# An antibody Fv at the loops and helices of a glutaredoxin

An arginine stood out at this site. It sat in a loop of our target, a glutaredoxin from Actinomycetes, and both chains of the starting antibody fragment reached toward it.

Target sequence: MGEIVLYGADWCGDCRRAKAWLREHEVPFTEVDVEHDDAARDRAVEIAGGRRNIPVIVLPDGQVLVEPTNVQLAAAVNG

Starting design: VH: EVQLQQSGPELVKPGASVKISCKASGYTFTKYTMNWVKQSPEKSLEWIGEMIPSTGFTTYNQNFKAKATLTVDQSSSTAYMQLKSLTSEDSAVYYCARTPLSISPKGNLAMDVWGTGTTVTVSS VL: DIQMTQSPASLSASVGATVTITCRTSENIRDYLAWYQQRQGKSPQLLVYAADNLADGVPSRFSGSGSGTQYSLKINSLQSEDVARYYCQHSYNTPYTFGGGTQLEIK

Predicted starting complex, target first:
């Protein structure tokens, strides 16, 4: 599946902001909860190169964004 | 009681290798990463790297990537750091330190428990 | 790598005084900052995490503050047991880096 994957948590403001941007621009994504799933959490940390910042967003081409701004997210999605 | 007990002091010759252990107790080993930190008079504190115990995934400070190898034995809740090709610059106290893996609103990404320290002295 | 500039390098103050140690970072670390205390001959101990959260068991005379690129550790009502070296550290991205430390003495 060529969808964006977003690793995040419900309480995370940056996660909500990124998801809102993706929905507004009709960009499909799959959300993965890292708060209640230890395996998913460890996977997100590994994908992020050791960082525990959220959201961790993986684009279909394998590009990884960690705690991106909407400007950074737009650049990655549109570029 | 949460404890990180490190192996004892090492006196080694230049060019040798040493393997330092850090045995964890009193907590769920896989809920925390394990960090290693070098303390020397010249450079104070330097982060060497960090490992996720459940997967073995390791992130290294590039300055230590050729020097240090981090491993873990989950069954004994013990982390290891091997230092190779030792020189006088490697003489220091080395600490292991854990950091929570859980992601929470308070974001405690600090090294909340430190090991007892292992002094490595590289002879001339 | 994020540079951590800690000041002062040393300071001396009387019991009962209030002291402040600062840590300036080369880029915004979004409050991913910790403070550690290291007494002579001992391992470091966590004082503050996430810029302003006091670790369990740490006396309330310690407090952290700051945001962005500038952070402070404040010690009110200084006590003789506070003689130690203090370090800031960021965990925003890798590598994690530490400040150069501040040696606190009682005069």
């Amino acid at each position: 599946m060529g969808e964006i994957v977003l690793y995040g948590a419900d309480w995370c403001g940056d996660c909500r902001r990124a998801k809102a941007w993706l929905r507004e621009h009709e960009v499909p994504f799959t959300e993965v909860d890292v708060e209640h799933d230890d395996a998913a959490r460890d996977r997100a940390v590994e994908i992020a190169g050791g960082r525990r910042n959220i959201p961790v967003i993986v684009l279909p081409d394998g590009q990884v964004l960690v705690e991106p701004t909407n400007v950074q997210l737009a650049a990655a999605v549109n570029g | 009681e949460v404890q990180l007990q490190q192996s004892g002091p090492e006196l080694v010759k230049p060019g040798a290798s040493v393997k330092i252990s850090c045995k964890a107790s009193g907590y769920t080993f896989t809920k925390y990463t394990m960090n290693w930190v070098k303390q020397s008079p010249e450079k104070s504190l330097e982060w060497i790297g960090e490992m996720i115990p459940s997967t073995g995934f390791t992130t290294y400070n590039q300055n230590f990537k050729a020097k240090a190898t981090l491993t873990v034995d989950q069954s004994s809740s013990t982390a290891y750091m091997q230092l190779k090709s030792l020189t006088s610059e490697d003489s220091a106290v080395y600490y292991c330190a854990r950091t929570p893996l859980s992601i929470s609103p308070k974001g405690n990404l600090a090294m909340d428990v430190w090991g007892t320290g292992t002094t490595v002295t590289v002879s001339s | 790598d994020i540079q951590m500039t800690q000041s002062p390098a040393s300071l001396s103050a009387s019991v009962g005084a209030t002291v402040t140690i600062t840590c300036r970072t080369s880029e915004n670390i979004r409050d991913y900052l910790a403070w550690y205390q290291q007494r002579q001959g001992k391992s470091p101990q966590l004082l503050v995490y996430a810029a302003d959260n006091l670790a369990d068991g740490v006396p309330s005379r310690f407090s952290g503050s700051g945001s962005g690129t500038q952070y402070s550790l404040k010690i009110n009502s200084l006590q003789s047991e506070d003689v130690a070296r203090y370090y800031c550290q960021h965990s925003y991205n890798t590598p994690y880096t530490f400040g150069g430390g501040t040696q606190l003495e009682i005069k």

Every structure and change in binding here was computed, not measured. Binder residues carry the label VH or VL and are numbered sequentially along each chain; unlabelled residues belong to the target.

At the start, the target's Arg52 formed a salt bridge with VH Glu50 and hydrogen bonds with VL Tyr96 and the backbone of VH Pro100. The VH loops also covered Trp11 and the helix running through Asp38 and Glu46, while VL met Asp14, Arg51, Asn53 and Glu67. Each mutant was built on the running best, initially this design.

## Around Arg52 and Trp11

The first mutant combined VH T33Y, VH F57S and VL S91N, and binding was predicted to be severely compromised. VH Phe57 had rested on Glu46 and Gly49, while VH Thr33 grazed Arg52 and VL Ser91 grazed Asn53. No reliable structure emerged, so lost aromatic packing and crowding near Arg52 were only possible explanations.

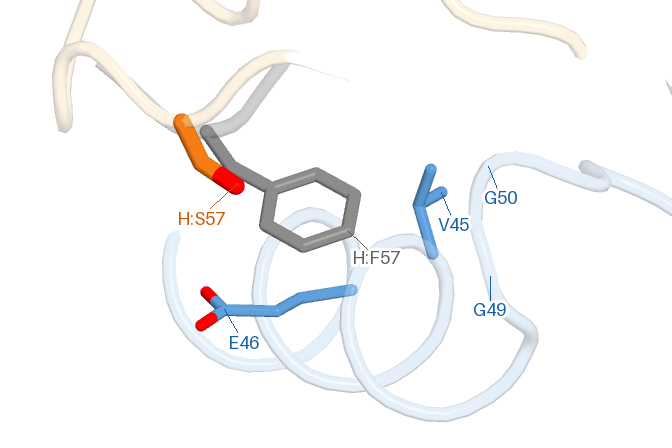
VH F57S laid onto the earlier pose near Val45, Glu46, Gly49 and Gly50, with the old side chain gray, the new one orange and target residues blue. Throughout, dashed lines are the polar contacts of just the one model drawn; a bond that most other predictions lack is treated as absent in the text.

VH S102E versus the running best came out about equivalent in predicted binding. Glutamate might have paired with Arg41, but like serine it only brushed that residue. Elsewhere, VH Thr99 left Arg52 and VL Tyr92 lost its backbone hydrogen bond to Asn53. The mutant was not kept.

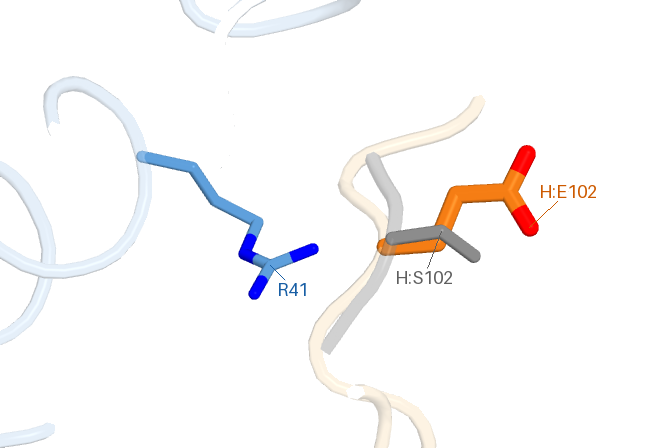
VH S102E beside the target's Arg41.

Relative to the running best, VH I103Y with VL Y92T seemed to disfavor the modelled complex. VH Ile103 had nestled among Trp11, Val34, Arg41 and Ile54, and tyrosine added Val45, Arg52 and Asn53. However, VL Thr92 lacked the backbone hydrogen bonds to Arg51 and Asn53, VL Arg30 lost its salt bridge to Asp14, and VH Lys31 approached the similarly charged Arg41. Wider packing apparently did not repay those costs.

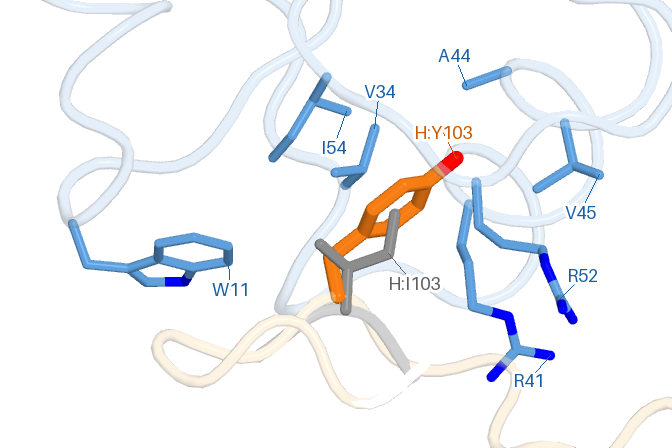
VH I103Y among target residues including Trp11, Val34, Arg41 and Ile54.

The VH E50W and VH T55Y mutant was dropped, with far worse predicted binding. VH Thr55 had scarcely reached Glu46, but VH Glu50 had supplied the countercharge to Arg52. Replacing that acid with a bulky ring was a plausible cause, although the complex could not be placed with confidence.

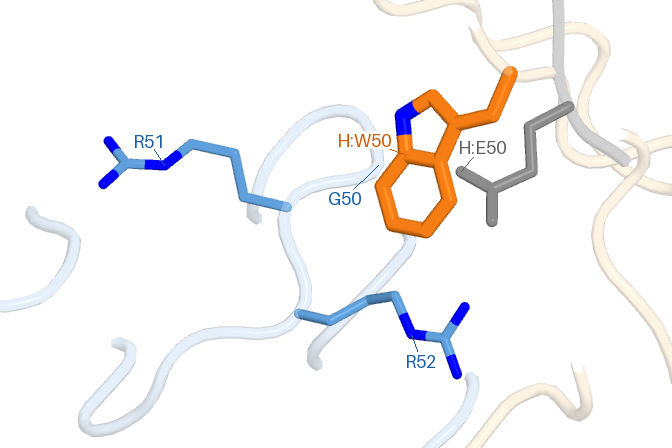
VH E50W near the target's Gly50, Arg51 and Arg52.

Together, VH I52V, VH I103S and VL N93Y appeared to impair computed binding greatly. VH Ile52 had covered Val45, VH Ile103 the patch around Trp11, and VL Asn93 Arg51. Shrinking both isoleucines presumably left less nonpolar surface buried, but there was no dependable pose to check.

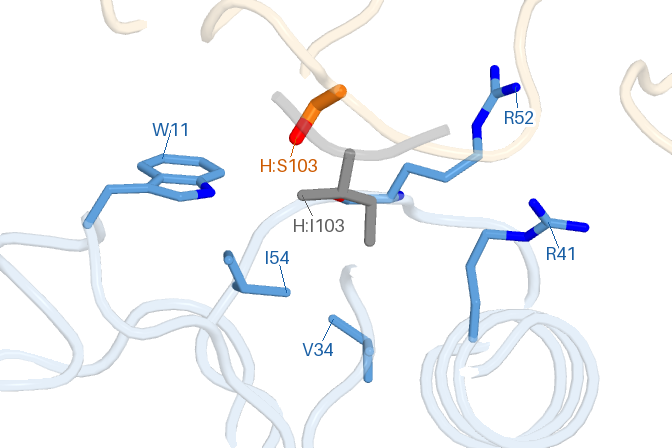
VH I103S laid onto the earlier pose among Trp11, Val34, Arg41, Arg52 and Ile54.

## The helix face and the polar rim

With VH T30W and VH T33E, the prediction was that binding would be badly compromised. The threonines had made only glancing contact with Arg41 and Arg52, respectively. An acid near arginine sounded attractive, yet it might also have repelled VH Glu50, or the tryptophan might not have fitted. The structure was too uncertain to say.

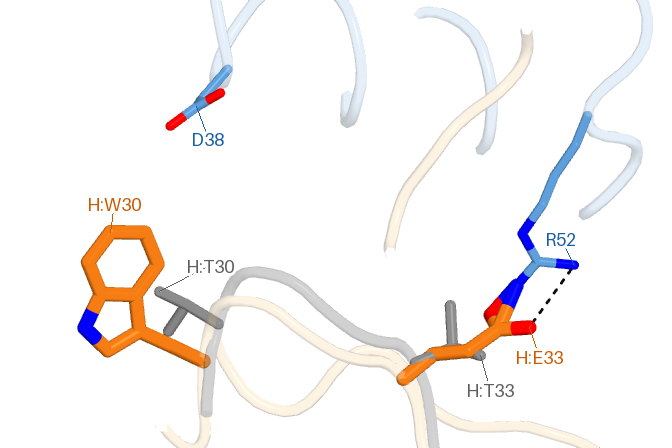
VH T33E and VH T30W with the target's Asp38 and Arg52.

VH K31H plus VL Y32Q, set against the running best, gave weaker predicted binding. Histidine, shorter and mostly neutral, gave up the lysine's salt bridge to Asp38. Glutamine reproduced neither the tyrosine's packing on Asn53 nor its hydrogen bond to Glu67. A new hydrogen bond from VH Thr33 to Arg52 evidently did not compensate.

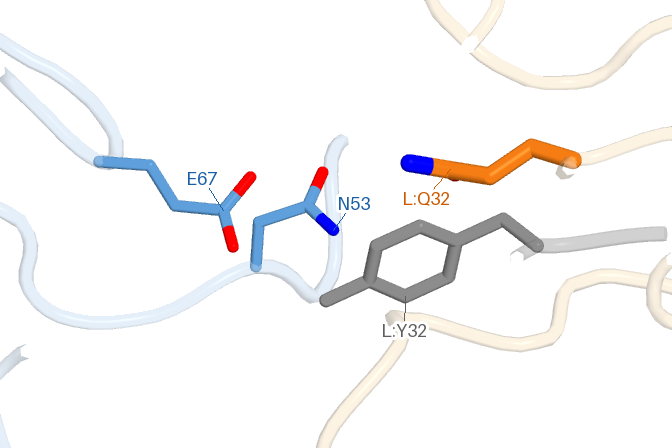
VL Y32Q beside the target's Asn53 and Glu67.

Compared with the running best, VH T33S, VH T55S and VH S102E were predicted to favor complex formation, and all three were carried forward. Where the threonines had hardly made contact, VH Ser33 now hydrogen-bonded to Arg52 and VH Ser55 to Glu46. Perhaps losing a methyl group let each hydroxyl turn toward its partner. VH Glu102 still only skimmed Arg41 and had been neutral alone, which pointed toward the serines without separating them.

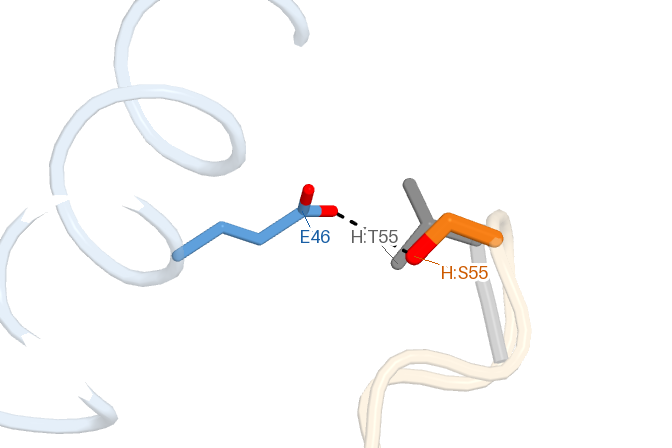
VH T55S beside the target's Glu46.

The mutant bearing VH F57R, VH P100F and VH L101F was discarded, as it was expected to bind far worse. The original residues had, in turn, leaned on Glu46, offered a backbone hydrogen bond to Arg52 and lain against Arg41. Adjacent phenylalanines may have distorted CDR-H3, though no trustworthy model showed this.

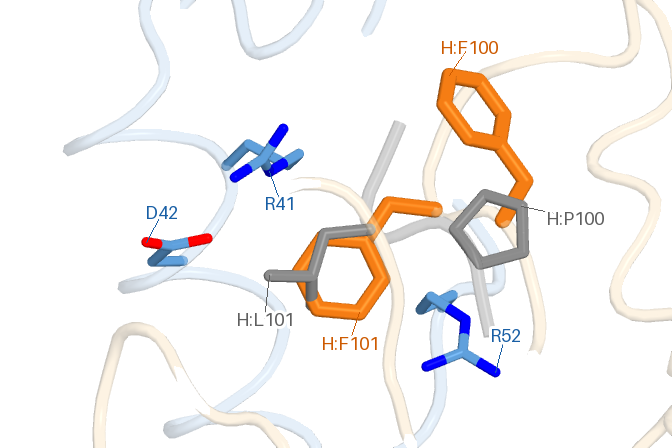
VH L101F and VH P100F near the target's Arg41, Asp42 and Arg52.

VH I52F with VH F57K appeared to impair modelled binding. The new ring spread beyond Val45 onto Asp42 and Glu46, while the lysine lost the old packing on Glu46 and formed no salt bridge. The pose shifted, and despite some new contacts, hydrogen bonds from VH Ser55 to Glu46 and VH Thr59 to the Gly49 backbone disappeared. Extra bulk against the helix may have displaced the loop.

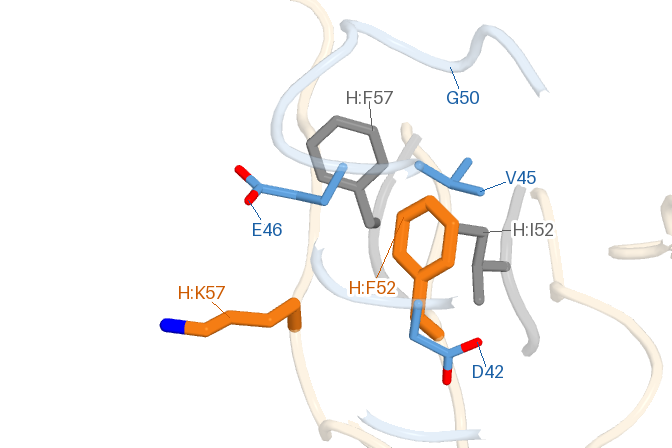
VH I52F and VH F57K with the target's Asp42, Val45, Glu46 and Gly50.

## CDR-L3 and the glycine-rich loop

With VL Y92W, binding would probably have been untouched, according to the prediction, and the running best stood. Tryptophan retained the hydrogen bonds to Arg51 and Asn53 and added packing on Glu67. Those bonds came from the binder's backbone, which may explain why another aromatic residue served equally well.

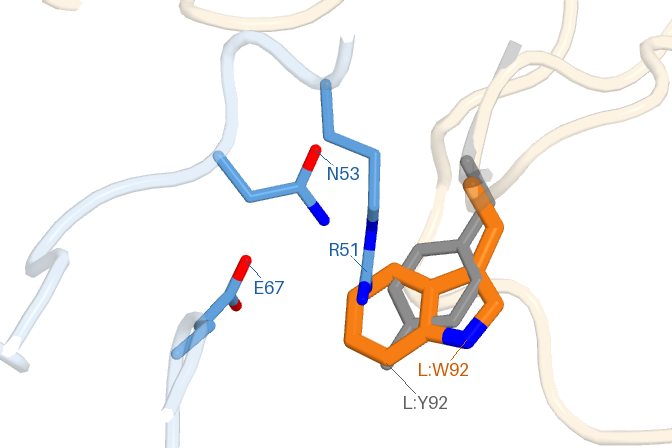
VL Y92W near the target's Arg51, Asn53 and Glu67.

VH L109D and VL T94Y versus the running best proved far weaker in the calculation. The tyrosine turned a light touch into packing on Gly49 and Gly50, with a hydrogen bond to the Gly50 backbone. But VL Tyr92 lost its bond to Asn53, and VL Asn93 came off Arg51. The aspartate, replacing a leucine with no steady target contact at this stage, only grazed Arg52. A poorly paired charge or a disturbed CDR-L3 could have been responsible.

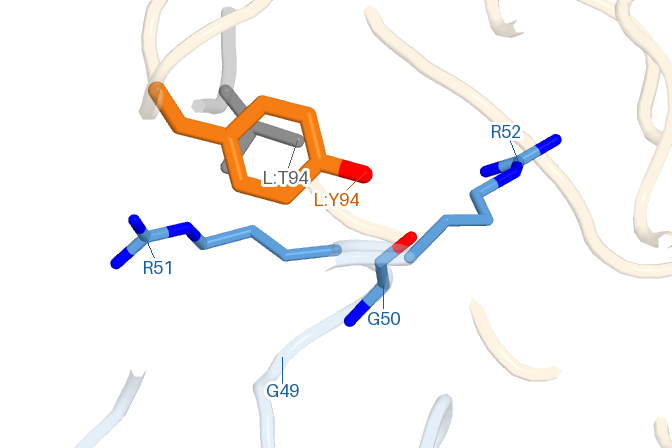
VL T94Y along the target's Gly49, Gly50, Arg51 and Arg52.

Relative to the running best, VH I52L with VL Y96R seemed to favor the computed complex, and both substitutions were kept. Leucine held on to Val45 and also reached Asp42, while VH Thr59 settled on Gly50, although VH Ser54 and VH Thr59 lost hydrogen bonds. The arginine replaced a by now marginal tyrosine and put positive charge near Arg52, normally a liability. Improved CDR-H2 packing was one reading, but the contacts did not fully explain the gain.

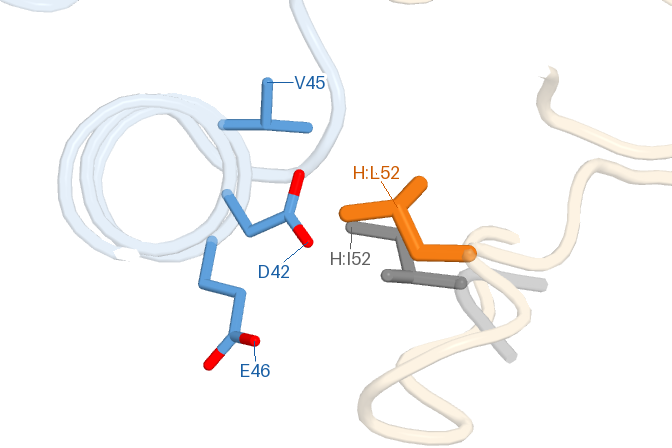
VH I52L against the target's Asp42, Val45 and Glu46.

The VH S104G, VL S91T and VL R96K mutant was set aside, with worse predicted binding. Glycine brushed Trp11 as serine had, and neither new VL residue made steady contact with the target. The like-charge encounter with Arg52 was gone, so the contacts offered little explanation. A more flexible CDR-H3 was one possibility.

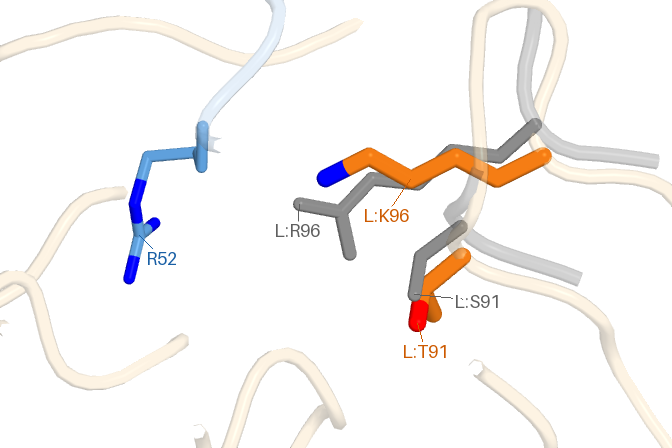
VL R96K and VL S91T near the target's Arg52.

## Packing on Arg41, Val45 and Gly50

VH L101R appeared to impair predicted binding severely. Leucine had lain along Arg41, whereas arginine made a backbone hydrogen bond to it and a salt bridge with Asp42. Meanwhile, VH Leu52 lost Val45, and VH Ile103 traded Trp11 and Val34 for Arg52 and Ile54. The new polar contacts seemed to come at the expense of the surrounding hydrophobic fit.

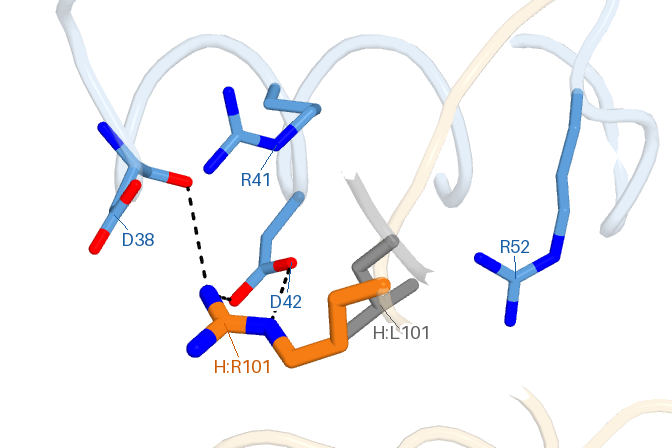
VH L101R with the target's Asp38, Arg41, Asp42 and Arg52.

Had VH L52G and VH S55P been adopted, computed binding would have been heavily compromised. Glycine gave up the packing on Asp42 and Val45, and proline had no hydroxyl for Glu46. VH Phe57 picked up Val45, apparently too little to offset those losses. Either substitution might also have altered the loop's shape.

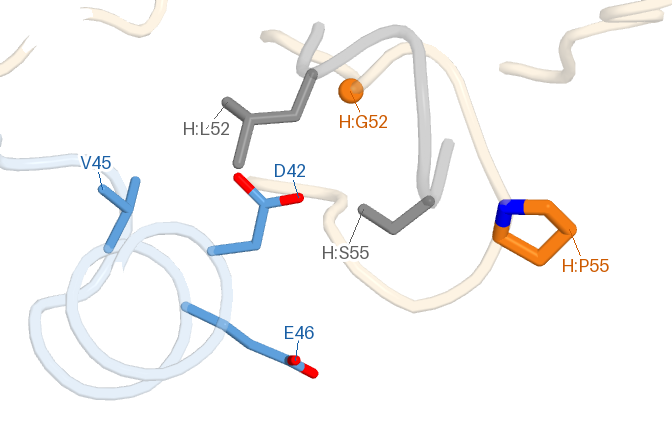
VH L52G and VH S55P opposite the target's Asp42, Val45 and Glu46.

VL T94V, against the running best, gave stronger predicted binding and was carried forward. Threonine had only skimmed Gly49, Gly50 and Arg51. Valine, nearly the same shape with a methyl in place of the hydroxyl, sat against Gly50, and VH Phe57 gained contact with Val45. Glycine leaves its backbone accessible, and a compact nonpolar group seemed to suit that surface.

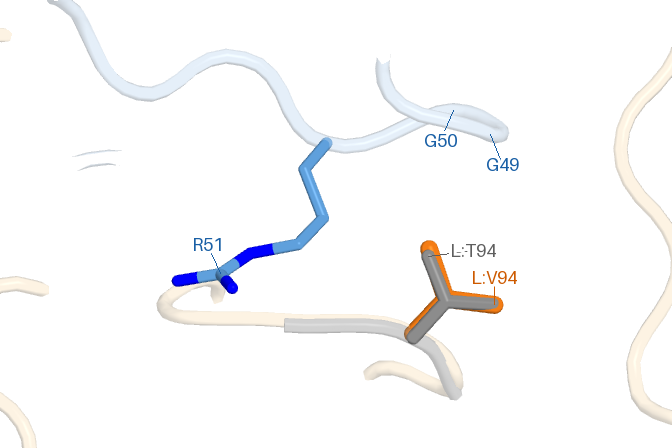
VL T94V beside the target's Gly49, Gly50 and Arg51.

Next to the new running best, VH L101S was predicted to disfavor complex formation. Serine exchanged the packing on Arg41 for a backbone hydrogen bond. VH Phe57 lost Val45 and VH Ile103 swapped Val34 for Ile54, although VH Ser33 regained a bond to Arg52. As with arginine, a polar residue here seemed to unsettle the neighboring packing.

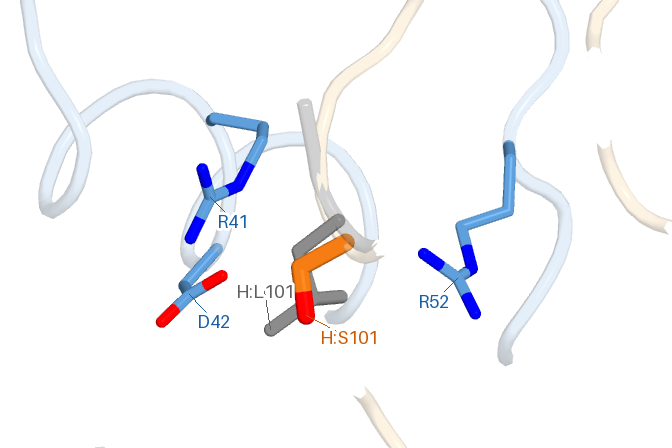
VH L101S near the target's Arg41, Asp42 and Arg52.

## The whole interface

The best design overall carried VH T33S, I52L, T55S and S102E, together with VL T94V and Y96R. It was predicted to bind far better than the start, and its interface was modelled with confidence.

Final design: VH: EVQLQQSGPELVKPGASVKISCKASGYTFTKYSMNWVKQSPEKSLEWIGEMLPSSGFTTYNQNFKAKATLTVDQSSSTAYMQLKSLTSEDSAVYYCARTPLEISPKGNLAMDVWGTGTTVTVSS VL: DIQMTQSPASLSASVGATVTITCRTSENIRDYLAWYQQRQGKSPQLLVYAADNLADGVPSRFSGSGSGTQYSLKINSLQSEDVARYYCQHSYNVPRTFGGGTQLEIK

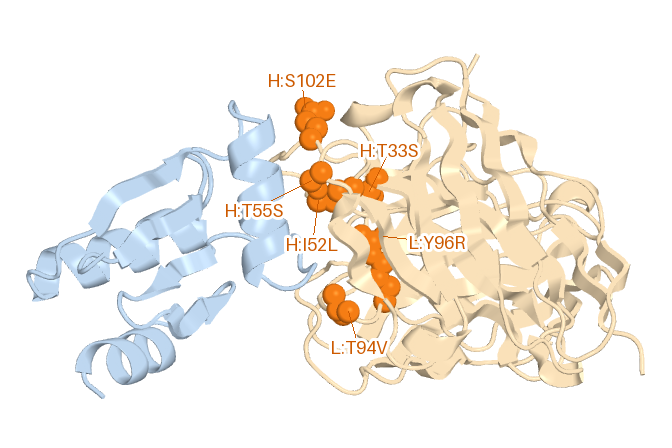
The final complex, with the target pale blue, the binder pale orange and side chains that differ from the start as orange spheres.

So what did this target want? The predictions favored medium-sized aliphatic side chains on the helix and the Trp11 patch: VH Leu101 along Arg41, VH Ile103 against Trp11 and Val34, and VH Leu52 on Asp42 and Val45, flanked by the ring of VH Phe57. They also favored the compact VL Val94 on Gly50. The evidence was cleanest for VH Leu101 and VL Val94, where single substitutions isolated the effect.

Around that packing, the favored designs kept complementary charges, with VH Glu50 at Arg52, VH Lys31 at Asp38 and VL Arg30 at Asp14 and Glu67. They retained VL Tyr32 on Asn53 and Glu67, and backbone hydrogen bonds from VH Pro100 and an aromatic residue at VL position 92. Serines at VH positions 33 and 55 and arginine at VL position 96 were less certain preferences, since none was tested alone and the serine hydrogen bonds were not among the final contacts.

The predictions argued against polar residues at VH position 101 and, more tentatively, against removing the acid facing Arg52 or greatly changing side-chain size at VH positions 52 and 103. A new salt bridge or a larger ring did not improve predicted binding when it arrived with a disrupted fit among its neighbors.